# Side-chain recognition between a minibinder and fungal adenine phosphoribosyltransferase

The target is a fungal adenine phosphoribosyltransferase, a purine salvage enzyme that converts adenine to AMP. The site is built largely from loops and mixes aromatic and aliphatic surfaces with charged side chains. Facing it is a helical minibinder of 82 residues. Nothing here is measured: every structure and effect is a prediction.

Target sequence: MSSSSAPNASAQVTGHSTSHSSSAAELASLKVSLRAALRQFPDFPSPGILFEDILPIFADPTLHEALIRSLELHILESSGGQKPDVIVGLEARGFLMGPSLALRLGAAFVPVRKQGKLPGPCETQGYEKEYGTDFFQMQAGSIKPGQKVIVVDDIIATGGSAKAGGELIQKMGGELLGFIFLLELEFLHGRDKLPAPVHTLLTGQA

Starting binder sequence: PELTPKQLKEFMRVYIALVIYADDEDIVSDLAEMMDELLEKYGLTAEEAKQAAQAQAPEEYNEAIRRGMEVYKAFLERAAQR

Each mutant is compared with the parent sequence, the best design up to that point, and only improvements are carried forward.

## Around the target's aromatic loop residues

The first mutant, F75I, replaces a phenylalanine on binder helix 4 that rests against target Y131. The change is computed to be unfavorable. No reliable pose emerges, but a β-branched isoleucine plausibly covers the tyrosine less well than a flat ring does.

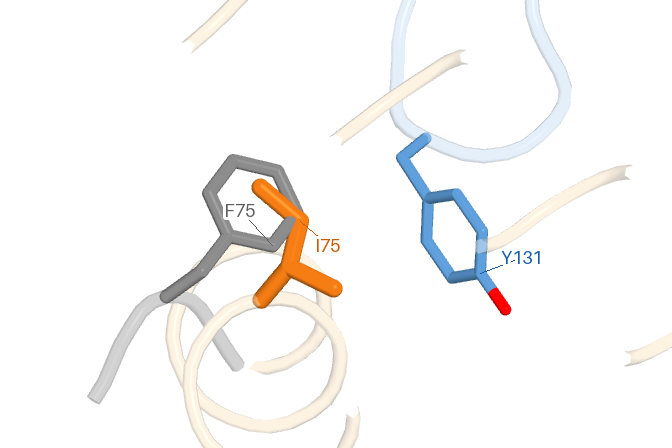
F75I beside target Y131, with the old side chain gray, the new one orange and target residues blue. These views use one predicted model apiece and draw its polar contacts as dashes; the text follows the consensus of the predictions, so the two can differ.

M12L alters a helix 1 methionine that lies across target F44 and P45. Predicted binding is essentially unchanged, so M12 stays. Leucine keeps the contact with F44 and loses P45, which suggests that covering the ring matters more than reaching the proline.

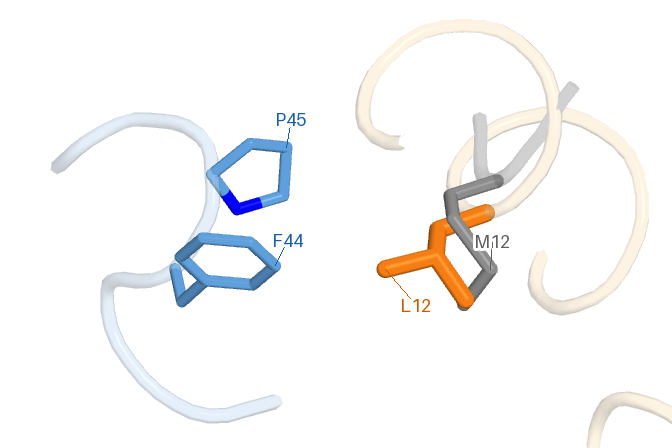
M12L with target F44 and P45.

On helix 2, A32R replaces an alanine that only grazes target Y131. It is predicted to weaken binding greatly. The complex cannot be modelled with confidence; one possibility is that this position has too little room for a long, charged side chain.

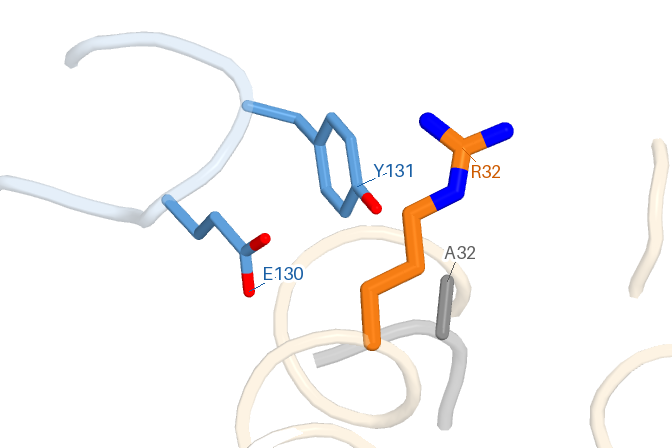
A32R laid onto the parent's pose, with target E130 and Y131.

Binder R13, on helix 1, contacts target P45 and F187, and R13W exchanges it for tryptophan. The computed effect is unfavorable. With the pose uncertain, the cause is open, though a broad, rigid indole may fit poorly between these two parts of the target.

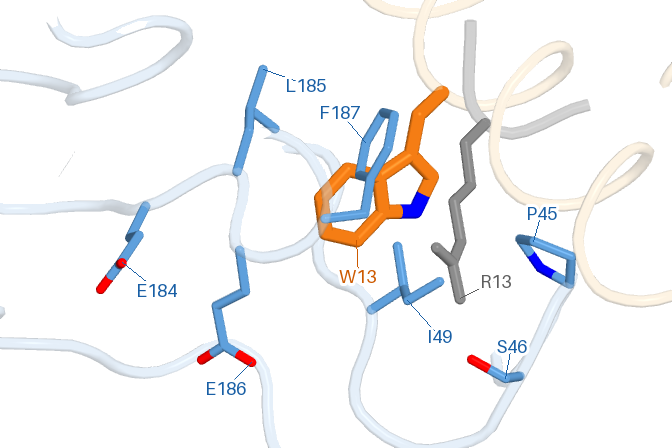
R13W among target P45, S46, I49 and E184 through F187.

E33P changes a helix 2 glutamate that lies along target K129, E130 and Y131 and hydrogen-bonds to the E130 backbone. Binding is predicted to weaken sharply, and no dependable pose results. Proline cannot supply that side-chain hydrogen bond and, lacking an amide hydrogen, probably disturbs the helix too.

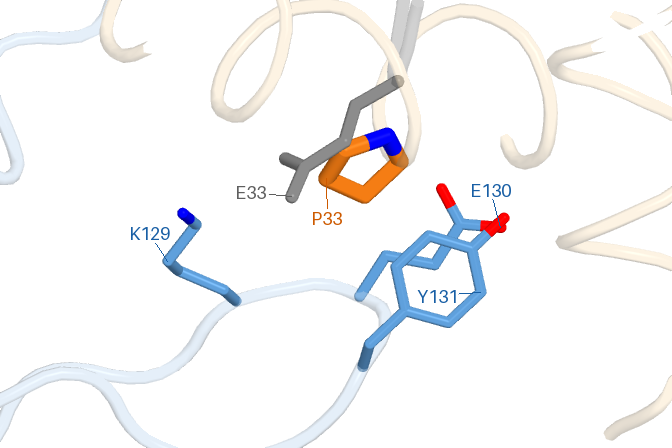
E33P facing target K129, E130 and Y131.

R13Q puts glutamine in place of the arginine that touches target P45 and F187. This is computed to be favorable, and Q13 enters the parent sequence. Glutamine retains F187 but not P45, while binder I16 loses touch with target F41. The contacts do not explain the gain; perhaps a neutral amide suits these nonpolar neighbors better than a charge does.

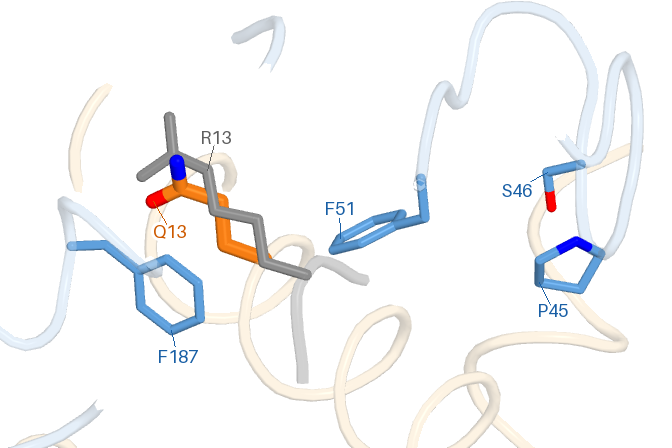
R13Q with target P45, S46, F51 and F187.

## The nonpolar patch at target I155 and the surrounding contacts

I27V and F75L come together. In the parent sequence, binder I27 only brushes target R93, I155 and L185, while binder F75 leans on target Y131. The pair is computed to be strongly unfavorable and gives no trustworthy pose. Losing a methyl group at one site and a ring at the other may loosen packing, but the effects cannot be separated.

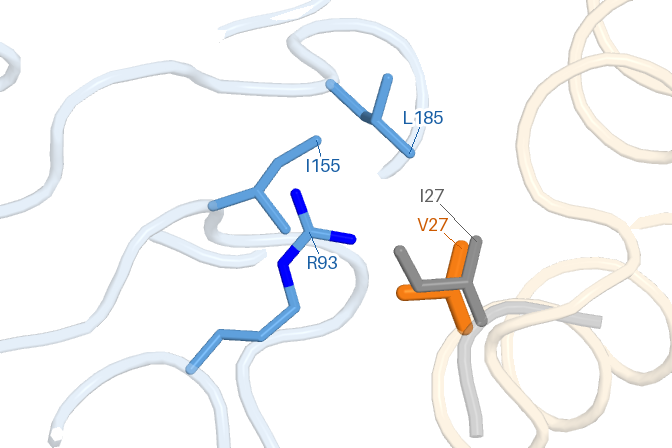
I27V near target R93, I155 and L185.

Another double mutant combines Y21L, at a helix 1 tyrosine covering target I155 and L185, with A32L, at the alanine beside target Y131. A large loss of binding is predicted. The pose is unresolved, so either the shorter reach at position 21 or crowding at position 32 could be responsible. Crowding would agree with A32R.

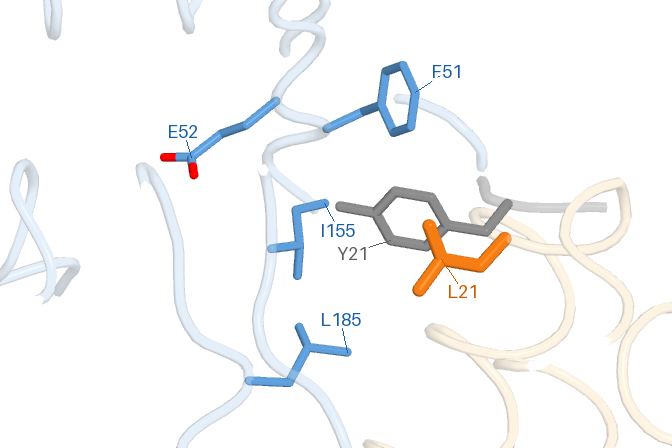
Y21L with target F51, E52, I155 and L185.

R67P replaces a helix 4 arginine that makes only glancing contact with target F44. The mutation is computed to be highly unfavorable, leaving the binder without a reliable placement. Since little direct contact is at stake, the likely cause is distortion of helix 4, which presents binder Y61 and F75 to the target.

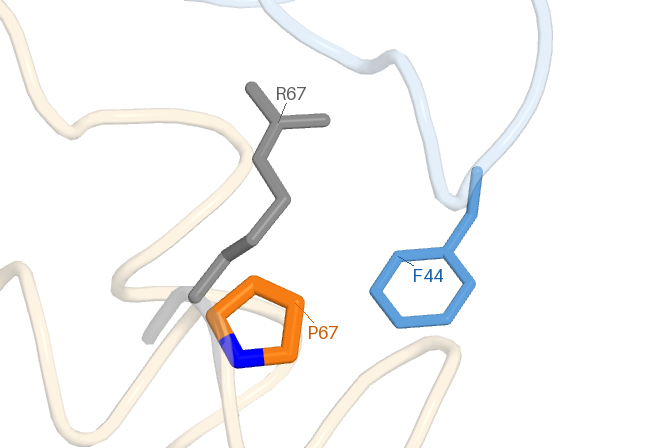
R67P near target F44.

L31A and E33R both alter helix 2. Binder L31 sits against target F187 and L188, and binder E33 follows target K129 through Y131, bonding to the E130 backbone. Together they are predicted to weaken binding severely. No credible pose is available to apportion the loss. Alanine removes nonpolar surface, while arginine gives up a hydrogen-bond acceptor and may repel target K129.

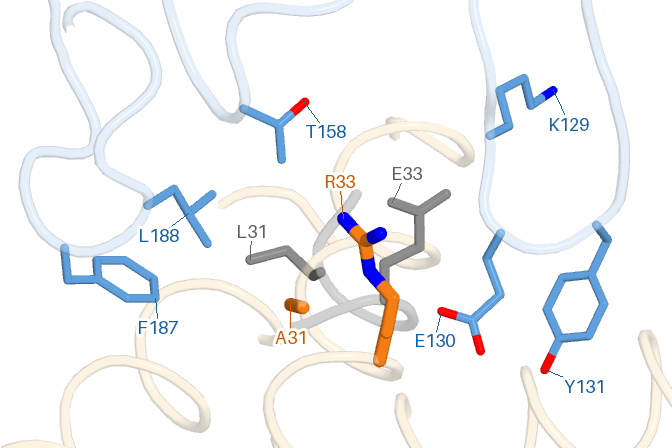
L31A and E33R with target K129, E130, Y131, T158, F187 and L188.

F75I is now made in the parent sequence carrying Q13, again removing the ring that meets target Y131. Here it is computed to be very unfavorable. The new contacts remain uncertain, but losses in two backgrounds suggest a need for the phenylalanine, whether to cover the tyrosine or to support the binder's own fold.

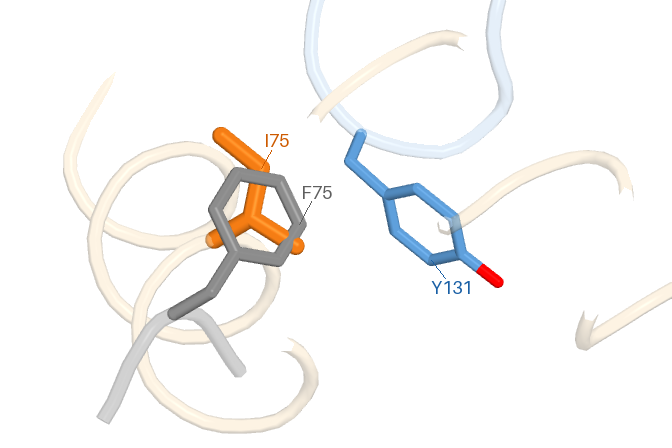
F75I next to target Y131.

## The charged edge at target K129

S29E replaces a helix 2 serine that hydrogen-bonds to target K129. It is predicted to strengthen binding, and E29 joins the parent sequence. The glutamate forms a salt bridge with K129 and lies against both K129 and Y131 of the target. Elsewhere, binder Q13 and I16 pick up target P45 and F41, respectively. Charge pairing and added packing apparently outweigh two new like-charge approaches, binder E29 to target D134 and binder E33 to target E130.

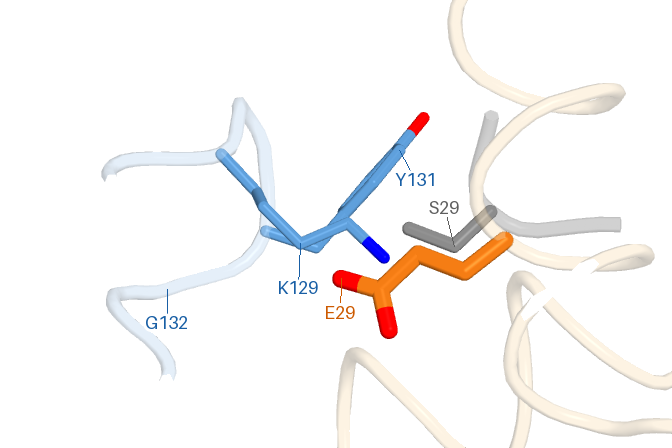
S29E with target K129, Y131 and G132.

## The loop bearing target F44

M12E and A17Y change two helix 1 residues, the methionine on target F44 and P45 and an alanine on target F51. The combination is computed to be unfavorable. E12 makes no lasting target contact, Y17 reaches target L185 and F187, and the binder shifts. Binder K9 and Q13 leave target P45, binder I16 trades target F41 for I49, and binder Y61 gains target S46. A carboxylate probably suits the nonpolar loop poorly, and the tyrosine may push the helix aside, but neither is tested alone.

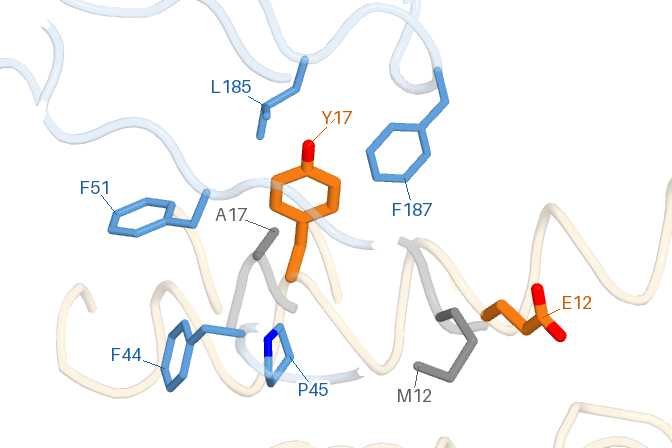
M12E and A17Y with target F44, P45, F51, L185 and F187.

The next mutant pairs A17M, at the same alanine on target F51, with Y61W, at a helix 4 tyrosine touching target P42 and F44. Predicted binding weakens greatly, and the arrangement of the complex is uncertain. Both mutations add bulk near the same target loop, so either might crowd it.

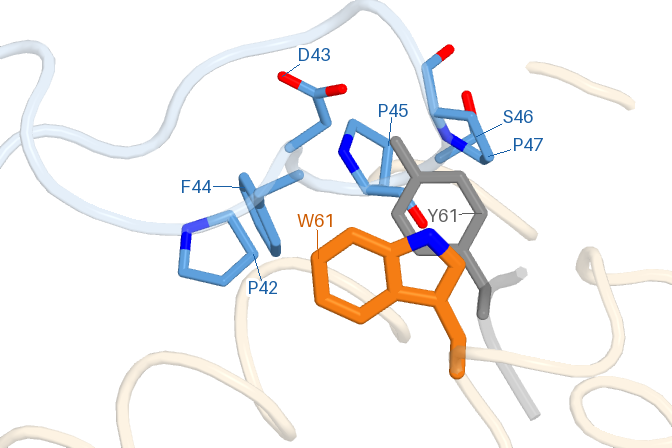
Y61W beside target P42 through P47.

M12F is combined with Q13R, which restores the starting arginine. Beforehand, binder M12 contacts target F44 and P45, and binder Q13 contacts target P45 and F187. The result is computed to be strongly unfavorable. F12 keeps the methionine's partners, and R13 meets target F51 and F187, so the contacts alone do not explain the loss. The earlier preference for glutamine suggests that arginine contributes, while the phenylalanine's share is unknown.

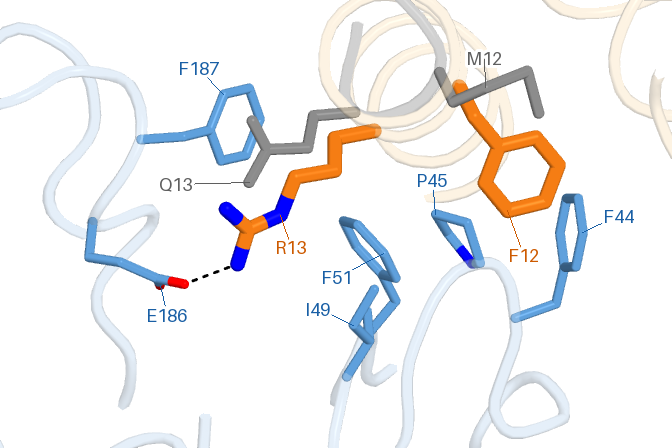
M12F and Q13R with target F44, P45, I49, F51, E186 and F187.

Y61F removes just the hydroxyl from the tyrosine resting on target P42 and F44. It is predicted to weaken binding by a wide margin. F61 holds no persistent target contact, binder M12 loses target P45, and binder R82 loses a hydrogen bond to the target Y131 backbone. Binder E33 also moves away from the like charge of target E130. The hydroxyl may help seat the ring, although no hydrogen bond from it to the target is seen in the parent.

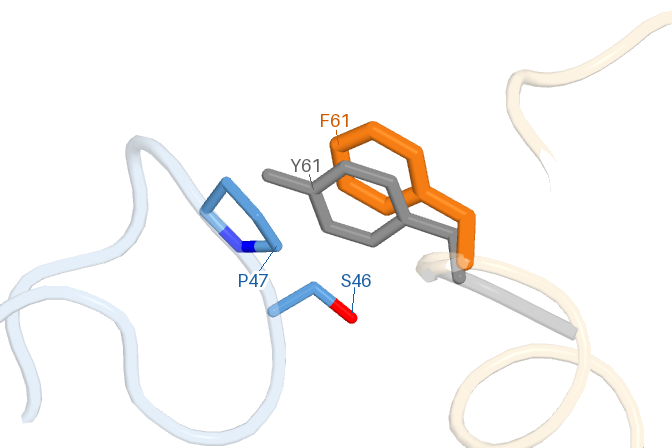
Y61F, with the old binder laid onto the new pose, near target S46 and P47.

## The surface around target F187

M34H replaces a helix 2 methionine touching target L188, and the accompanying Q51E alters a helix 3 glutamine with no regular target contact. The pair is computed to be favorable, and both mutations pass into the parent sequence. H34 contacts target F187 as well as L188, while binder E51 stays out of the interface. Binder A57 gains target F44, and binder E29 is no longer close to target D134. Packing of the imidazole against F187 is a plausible reason, but an indirect effect of E51 cannot be excluded.

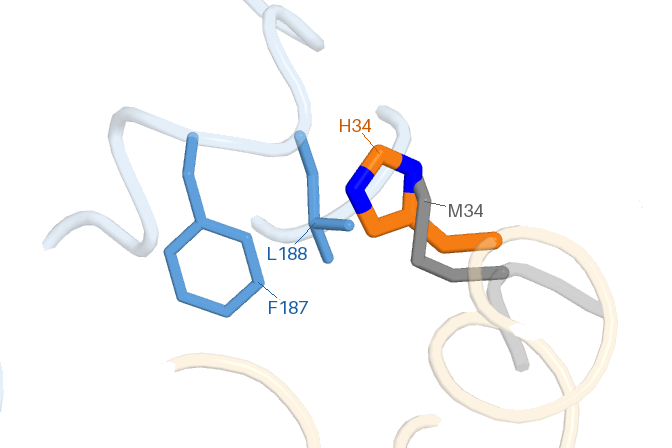
M34H with target F187 and L188.

Q13Y replaces the glutamine that now touches target P45, I49 and F187. The computed effect is neutral, and Q13 is retained. Tyrosine keeps P45 and F187, gives up I49 and hydrogen-bonds to target S46, while binder E33 loses its packing against target K129. These changes may cancel. Since tyrosine is tolerated here, the earlier result with tryptophan does not appear to reflect a general exclusion of rings.

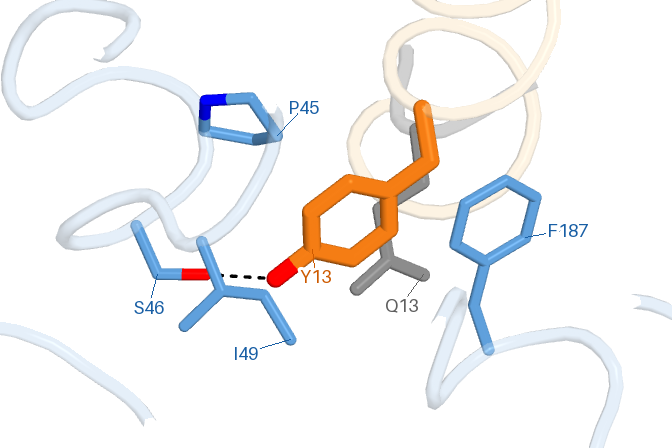
Q13Y with target P45, S46, I49 and F187.

## What the site asks of a binder

The best design of the series carries R13Q, S29E, M34H and Q51E. It is computed to be far more favorable than the start, and its interface is modelled with confidence.

Final binder sequence: PELTPKQLKEFMQVYIALVIYADDEDIVEDLAEHMDELLEKYGLTAEEAKEAAQAQAPEEYNEAIRRGMEVYKAFLERAAQR

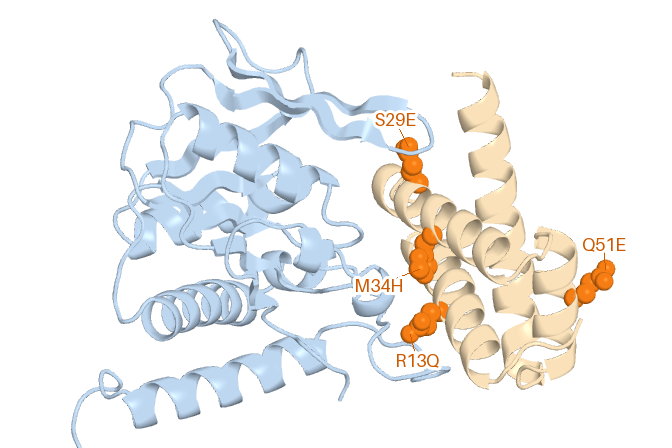
The final complex, with the target pale blue, the binder pale orange and side chains that differ from the start as orange spheres.

The predictions favor a binder that covers the target's exposed rings with well-matched side chains. Target F44 is met by methionine or leucine at binder position 12 and by tyrosine at 61, while target Y131 is met by phenylalanine at 75. Near target F187, binder position 13 does best with neutral, polar glutamine or tyrosine. Binder L31 and H34 cover target F187 and L188, and binder Y21 and I27 cover target I155, though the evidence for these four comes from double mutants.

Along the polar edge, the favored design places carboxylates opposite basic residues and backbone donors. Binder E29 pairs with target K129, and binder E33 bonds to the target E130 backbone. Binder D24, D26 and D30 engage target R93, K114 and T158, respectively, in modelled contacts that no mutant tests.

The predictions disfavor proline within the binder's helices, arginine or tryptophan at position 13, and loss of the hydroxyl at 61 or the ring at 75. They also lean toward keeping alanine at 17 and 32, where every mutant with a larger side chain fares worse, although only A32R isolates that effect.